Changing a minibinder against a DUF4440 domain-containing protein

The target is a DUF4440 domain-containing protein from Actinomycetota.

Target sequence: MSAMQDPQADGETLYREFIGAVAAKDWNAVDAILAADFQSVHTDGARDKAKEMEMLKAEDLGQLSLTDFTSTRAGDTIVATHWLSVEETINGSRLSTKPAPRLTVWRQGAAGWQIIAIANLNPA

Starting binder sequence: MPRRRYTREERERMIARVEEELLKVARDMSEPERRSLRRQVRDFFKVAPDADIELFLDVLRRLRGQ

The structures and binding effects described here may be plausible, but all are computed rather than measured.

1. In the binder's third helix, Asp52 rests on target Val41 and Leu121, and Leu55 on target Val41, Gly45 and Ala46. What does Asp52Ala/Leu55Gln do? The modelled interaction gets weaker. Ala52 hardly reaches the target and Gln55 keeps only Val41, so lost packing probably outweighs a new contact between binder Phe56 and target Ile118.

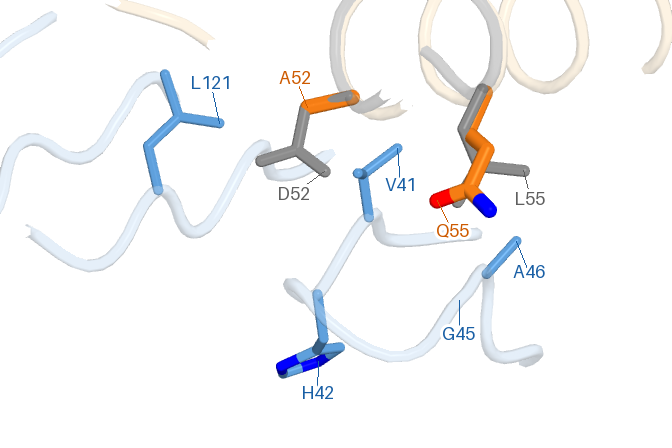
Asp52Ala/Leu55Gln beside target Val41, Gly45, Ala46 and Leu121, with old side chains gray, new ones orange and target residues blue. Only one of the repeated predictions is pictured each time, with dashes for its possible hydrogen bonds; the description keeps to bonds found in a majority of the models.

2. Binder Phe56 lies on target Val41, Leu103, Ala117 and Ala119, all nonpolar strand residues. How does Leu55Ile/Phe56His fare? It is predicted to weaken binding greatly, and no reliable complex emerges. Polar histidine may suit this greasy patch poorly, though isoleucine's different branching could also matter.

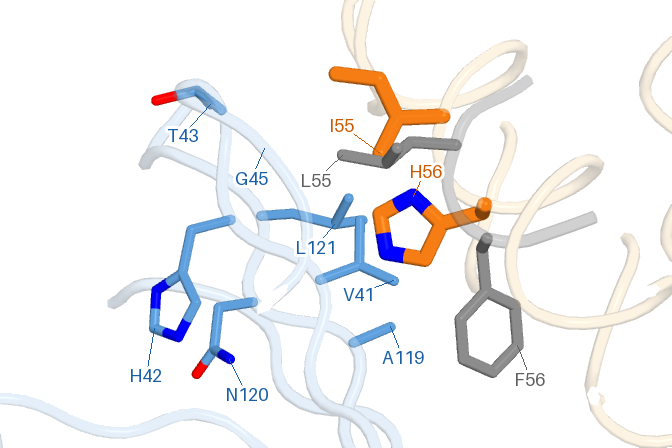
Leu55Ile/Phe56His near target Val41, Gly45, Ala119 and Leu121.

3. Phe44, in the binder's second helix, covers target Thr81, Pro101, Arg102, Leu103, Ala119 and Leu121, while first-helix Leu22 grazes target Val79 and Val105. What follows from Leu22Phe/Phe44Leu/Phe56Tyr? The modelled interaction gets much weaker, with no dependable placement of the binder. Altering both central rings may disrupt the fit.

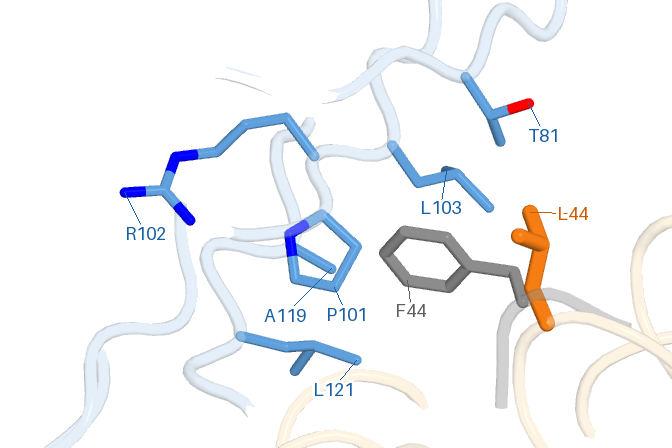
Phe44Leu laid onto the earlier design's pose, near target Thr81, Pro101, Leu103 and Leu121.

4. In the binder's second helix, Glu33 skims target Thr72, Arg73 and Ala74, and Phe45 touches target Leu121. What about Glu33Asp/Phe45Met/Leu55Ala? This mutant is expected to hurt badly. Its position on the target is uncertain, but alanine plausibly offers too little surface to replace Leu55.

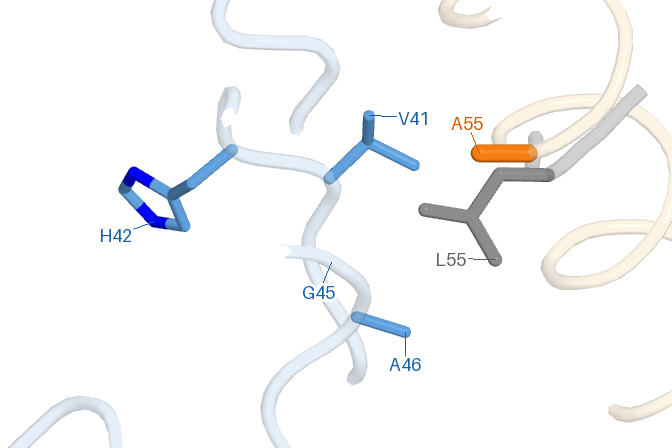
Leu55Ala near target Val41, Gly45 and Ala46.

5. Binder Val25 makes a backbone hydrogen bond to target Thr77, and loop residue Ala48 joins Asp52 against target Leu121. What is the effect of Val25His/Ala48Gln/Asp52Trp? It is predicted to weaken binding. His25 and Gln48 retain their contacts, but Trp52 trades target Val41 for Thr43. Binder Ala26 and Phe45 lose their contacts while Leu22 and Gln40 gain some, suggesting that the added bulk shifts the binder.

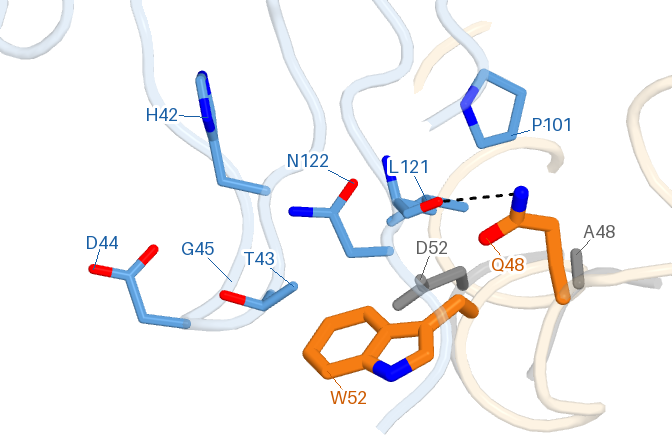
Ala48Gln/Asp52Trp near target Thr43, Pro101 and Leu121.

6. Ala26, in the binder's first helix, sits against target Thr77, while Leu22 and Glu33 make only glancing contact. How does Leu22Pro/Ala26Asp/Glu33Arg turn out? The modelled interaction gets far weaker, and no trustworthy arrangement is found. Proline may break the helix, although the charge changes could contribute.

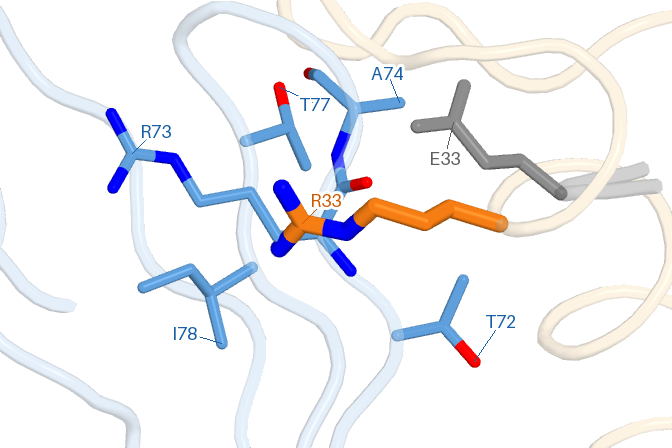
Glu33Arg laid onto the earlier design's pose, near target Thr72, Arg73 and Ala74.

7. Binder loop residue Arg27 brushes target Ala74, as does Glu33. What does Arg27Tyr/Glu33Gln/Leu55Tyr do? It is expected to hurt, even though Gln33 gains a hydrogen bond to the backbone of target Arg73. Tyr27 remains peripheral, Tyr55 keeps only target Val41, and binder Phe56 loses target Ala117. A ring at 55 may disturb the neighboring packing.

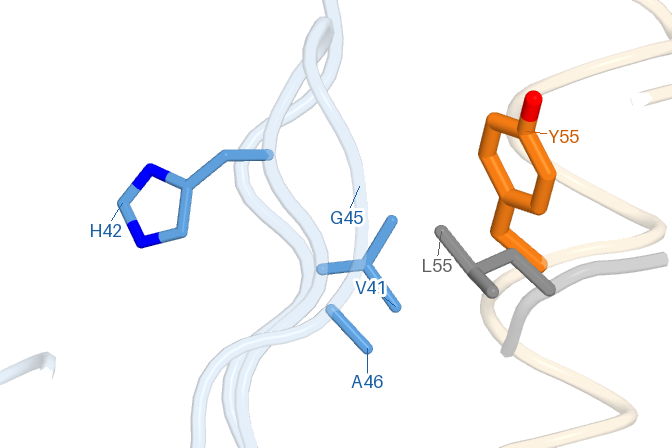
Leu55Tyr near target Val41, Gly45 and Ala46.

8. Binder Lys24 has no steady partner, second-helix Ser36 just reaches target Thr72, and third-helix Val59 lies on target Gln39. What comes of Lys24Leu/Ser36Gln/Val59Ile? The modelled interaction gets stronger, and this mutant replaces the start as the best design so far. Gln36 hydrogen-bonds to target Thr72 and the backbone of Ser71, while Ile59 extends onto target Ser40. Leu24 stays off the target, and binder Phe45 loses its contact. Longer reach at 36 and 59 probably helps, though neither change is tested alone.

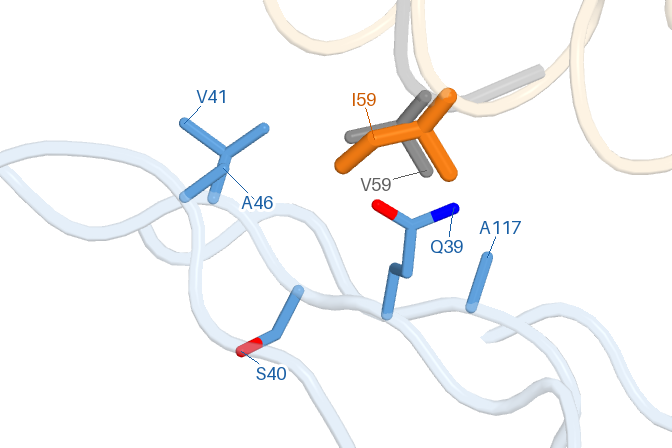
Val59Ile near target Gln39, Ser40 and Val41.

9. Arg62, in the binder's third helix, packs against and hydrogen-bonds to target Gln39, while Arg27 scarcely meets the target. How does Arg27Gly/Arg62Glu compare? It is predicted to strengthen binding, and both changes are kept. Gly27 has no steady contact, Glu62 preserves the bond to Gln39, and binder Gln40 gains a hydrogen bond to target Thr81. That bond may contribute, as may trimming the binder's positive charge.

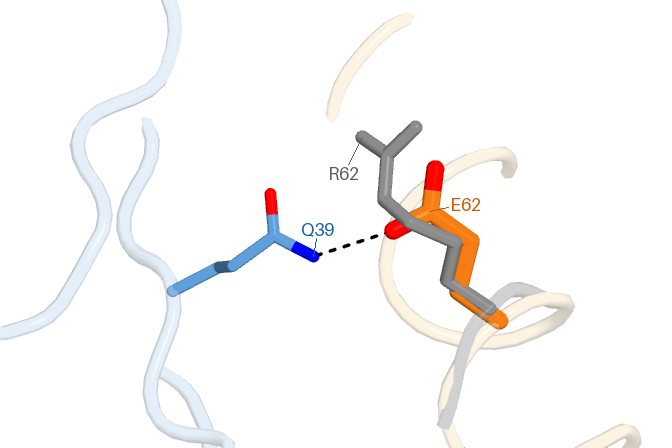
Arg62Glu beside target Gln39.

10. Binder Glu62 now bonds to target Gln39, with Asp52 and Phe56 still flanking target Val41. What happens with Asp52Glu/Phe56Leu/Glu62Asn? The modelled interaction gets much weaker. Glu52 adds hydrogen bonds to target Thr43 and the backbone of Asn122, but Leu56 holds only Ala119, and Asn62 loses the bond to Gln39. The gains apparently cannot offset those losses.

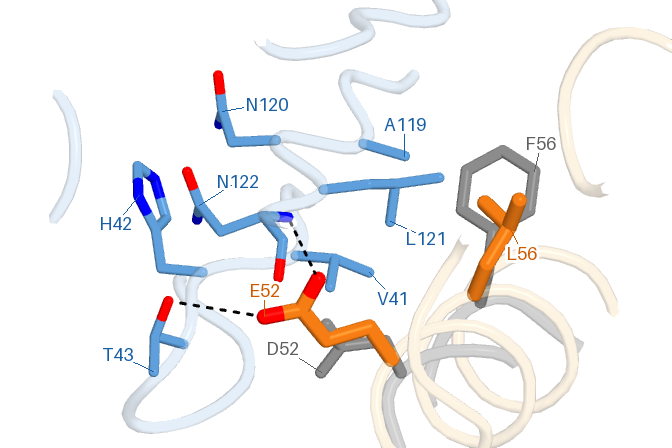
Asp52Glu/Phe56Leu near target Val41, Thr43, Ala119 and Asn122.

11. Binder Gln36 bonds to target Ser71 and Thr72, while Ala48 and Asp52 share target Leu121. What does Gln36Leu/Ala48Val/Asp52Glu bring? It is expected to hurt considerably. Leucine's side chain cannot form hydrogen bonds, and Leu36 only grazes Thr72. Val48 stays on Leu121, but Glu52 loses target Val41. The result fits a useful polar role at 36 without isolating it.

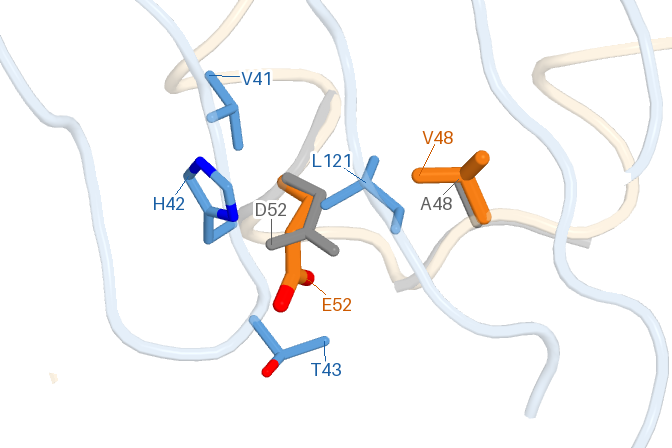
Ala48Val/Asp52Glu near target Val41, Thr43 and Leu121.

12. Binder Phe44 and Phe56 share target Leu103 and Ala119. What is the result of Phe44Leu/Phe56Trp? It is predicted to weaken binding sharply. Trp56 additionally reaches target Val105, but Leu44 loses Ala119 and Leu121, and binder Leu37 and Gln40 give up some packing. A larger ring at 56 seems unable to compensate for a smaller side chain at 44, and may itself crowd the site.

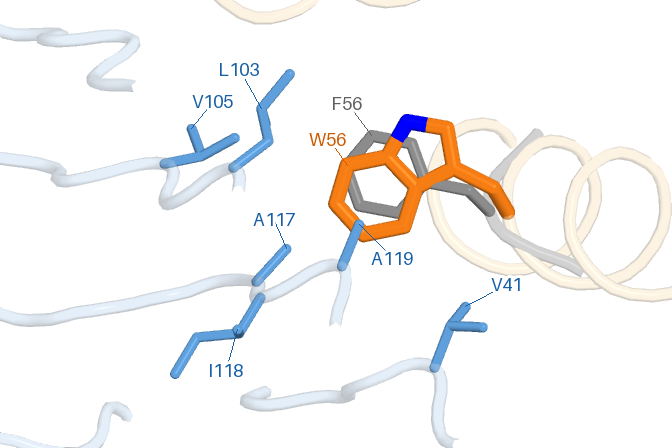
Phe56Trp near target Val41, Leu103, Val105 and Ala119.

13. In the best design so far, Val25 lightly touches target Thr77 and Ile116, and second-helix Lys46 has no lasting target contact. How does Val25Ile/Lys46Ala fare? The modelled interaction gets stronger, so both changes carry forward. Ile25 remains marginal, Ala46 stays clear of the target, and binder Leu55 loses target Val41. The contacts do not explain the gain.

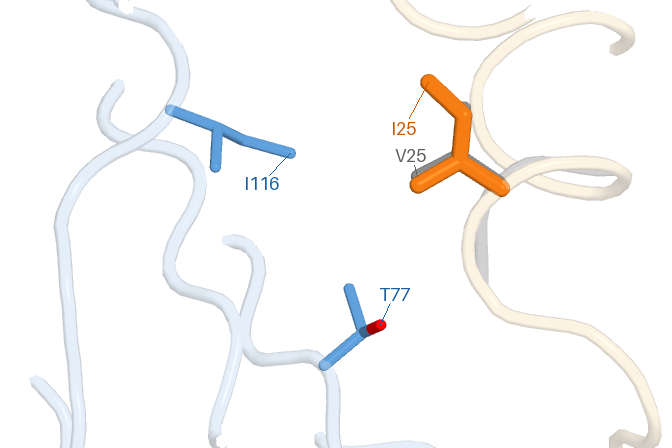
Val25Ile near target Thr77 and Ile116.

14. Binder Ala26 rests on target Thr77, Glu33 skims target Thr72 and Arg73, and Leu55 now packs only on target Gly45. What follows from Ala26Arg/Glu33Arg/Leu55Arg? This mutant is expected to hurt greatly. Arg26 loses Thr77, Arg33 gains nothing, and Arg55 moves to target Val41. Long, charged side chains probably fit poorly at 26 and 55, and Arg33 may be repelled by target Arg73.

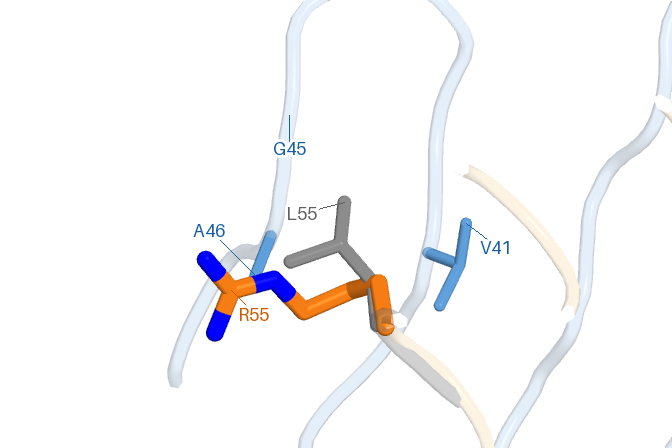
Leu55Arg near target Val41, Gly45 and Ala46.

15. With binder Ala26 on target Thr77 and Leu55 on target Gly45, what does Ala26Arg/Leu55Phe do? The modelled interaction gets far weaker, leaving no credible docked position. Glu33 is intact here, so excess bulk at 26, 55 or both is a likely cause.

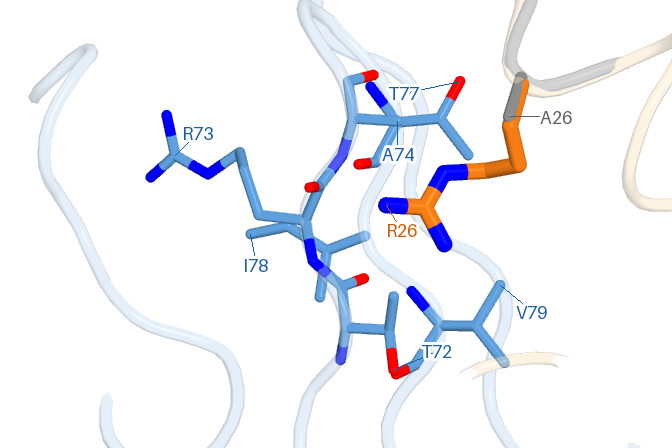
Ala26Arg laid onto the earlier design's pose, near target Ala74, Thr77 and Val79.

16. Binder Phe56 covers target Val41, Leu103, Ala117, Ile118 and Ala119, while terminal Gln66 has no steady partner. How does Phe56Tyr/Gln66Met turn out? It is predicted to weaken binding severely. Tyr56 keeps the same neighbors, Met66 stays off the target, and binder Leu55 even gains packing. The contacts alone do not explain the loss, but burying tyrosine's hydroxyl among nonpolar groups could.

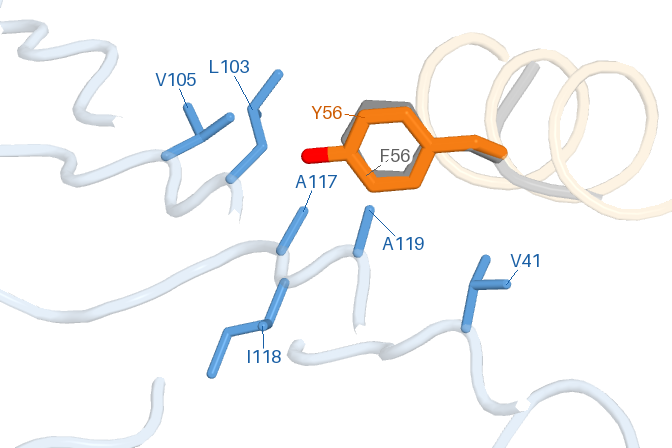
Phe56Tyr near target Val41, Leu103, Ala117, Ile118 and Ala119.

17. In the binder's third helix, Leu55 touches target Gly45, and Leu63 lies on target Asp37 and Ile116. What about Leu55Val/Leu63Ala? The modelled interaction is about the same, and the changes are not kept. Ala63 only brushes Asp37, while Val55 and binder Ile59 both settle on target Val41 and Ala46. The gains and losses may cancel.

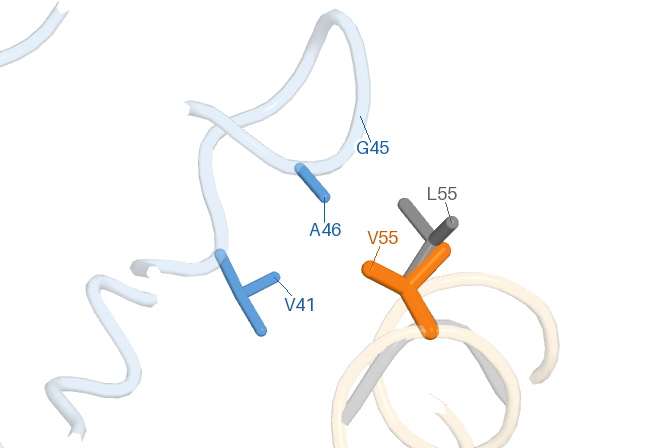
Leu55Val near target Val41, Gly45 and Ala46.

The best design overall is mutant 13, which carries Lys24Leu/Val25Ile/Arg27Gly/Ser36Gln/Lys46Ala/Val59Ile/Arg62Glu. It has a confidently modelled interface and is predicted to bind much more strongly than the start.

Final binder sequence: MPRRRYTREERERMIARVEEELLLIAGDMSEPERRQLRRQVRDFFAVAPDADIELFLDILRELRGQ

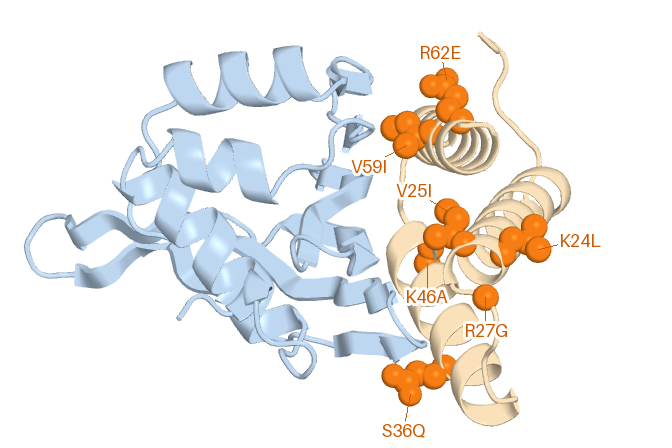
The final complex, with the target pale blue, the binder pale orange and side chains that differ from the start as orange spheres.

The predictions favor phenylalanine at binder positions 44 and 56, covering the target's strand surface around Val41, Leu103, Ala119 and Leu121. Beside these rings, they favor polar side chains with enough reach: Gln36 for target Ser71 and Thr72, Gln40 for target Thr70, Thr72, Val79 and Thr81, and Glu62 for target Gln39. Binder Leu37, Leu55, Ile59 and Leu63 supply aliphatic packing, while compact Ala26, Ala48 and Asp52 fit the margins.

The predictions disfavor replacing either phenylalanine, even with tyrosine at 56, as well as swapping Asp52, putting charge at 26, or placing aromatic or polar side chains at 55. Extra contacts alone are no guarantee of stronger predicted binding. Because every mutant combines changes, these preferences for individual positions remain inferences.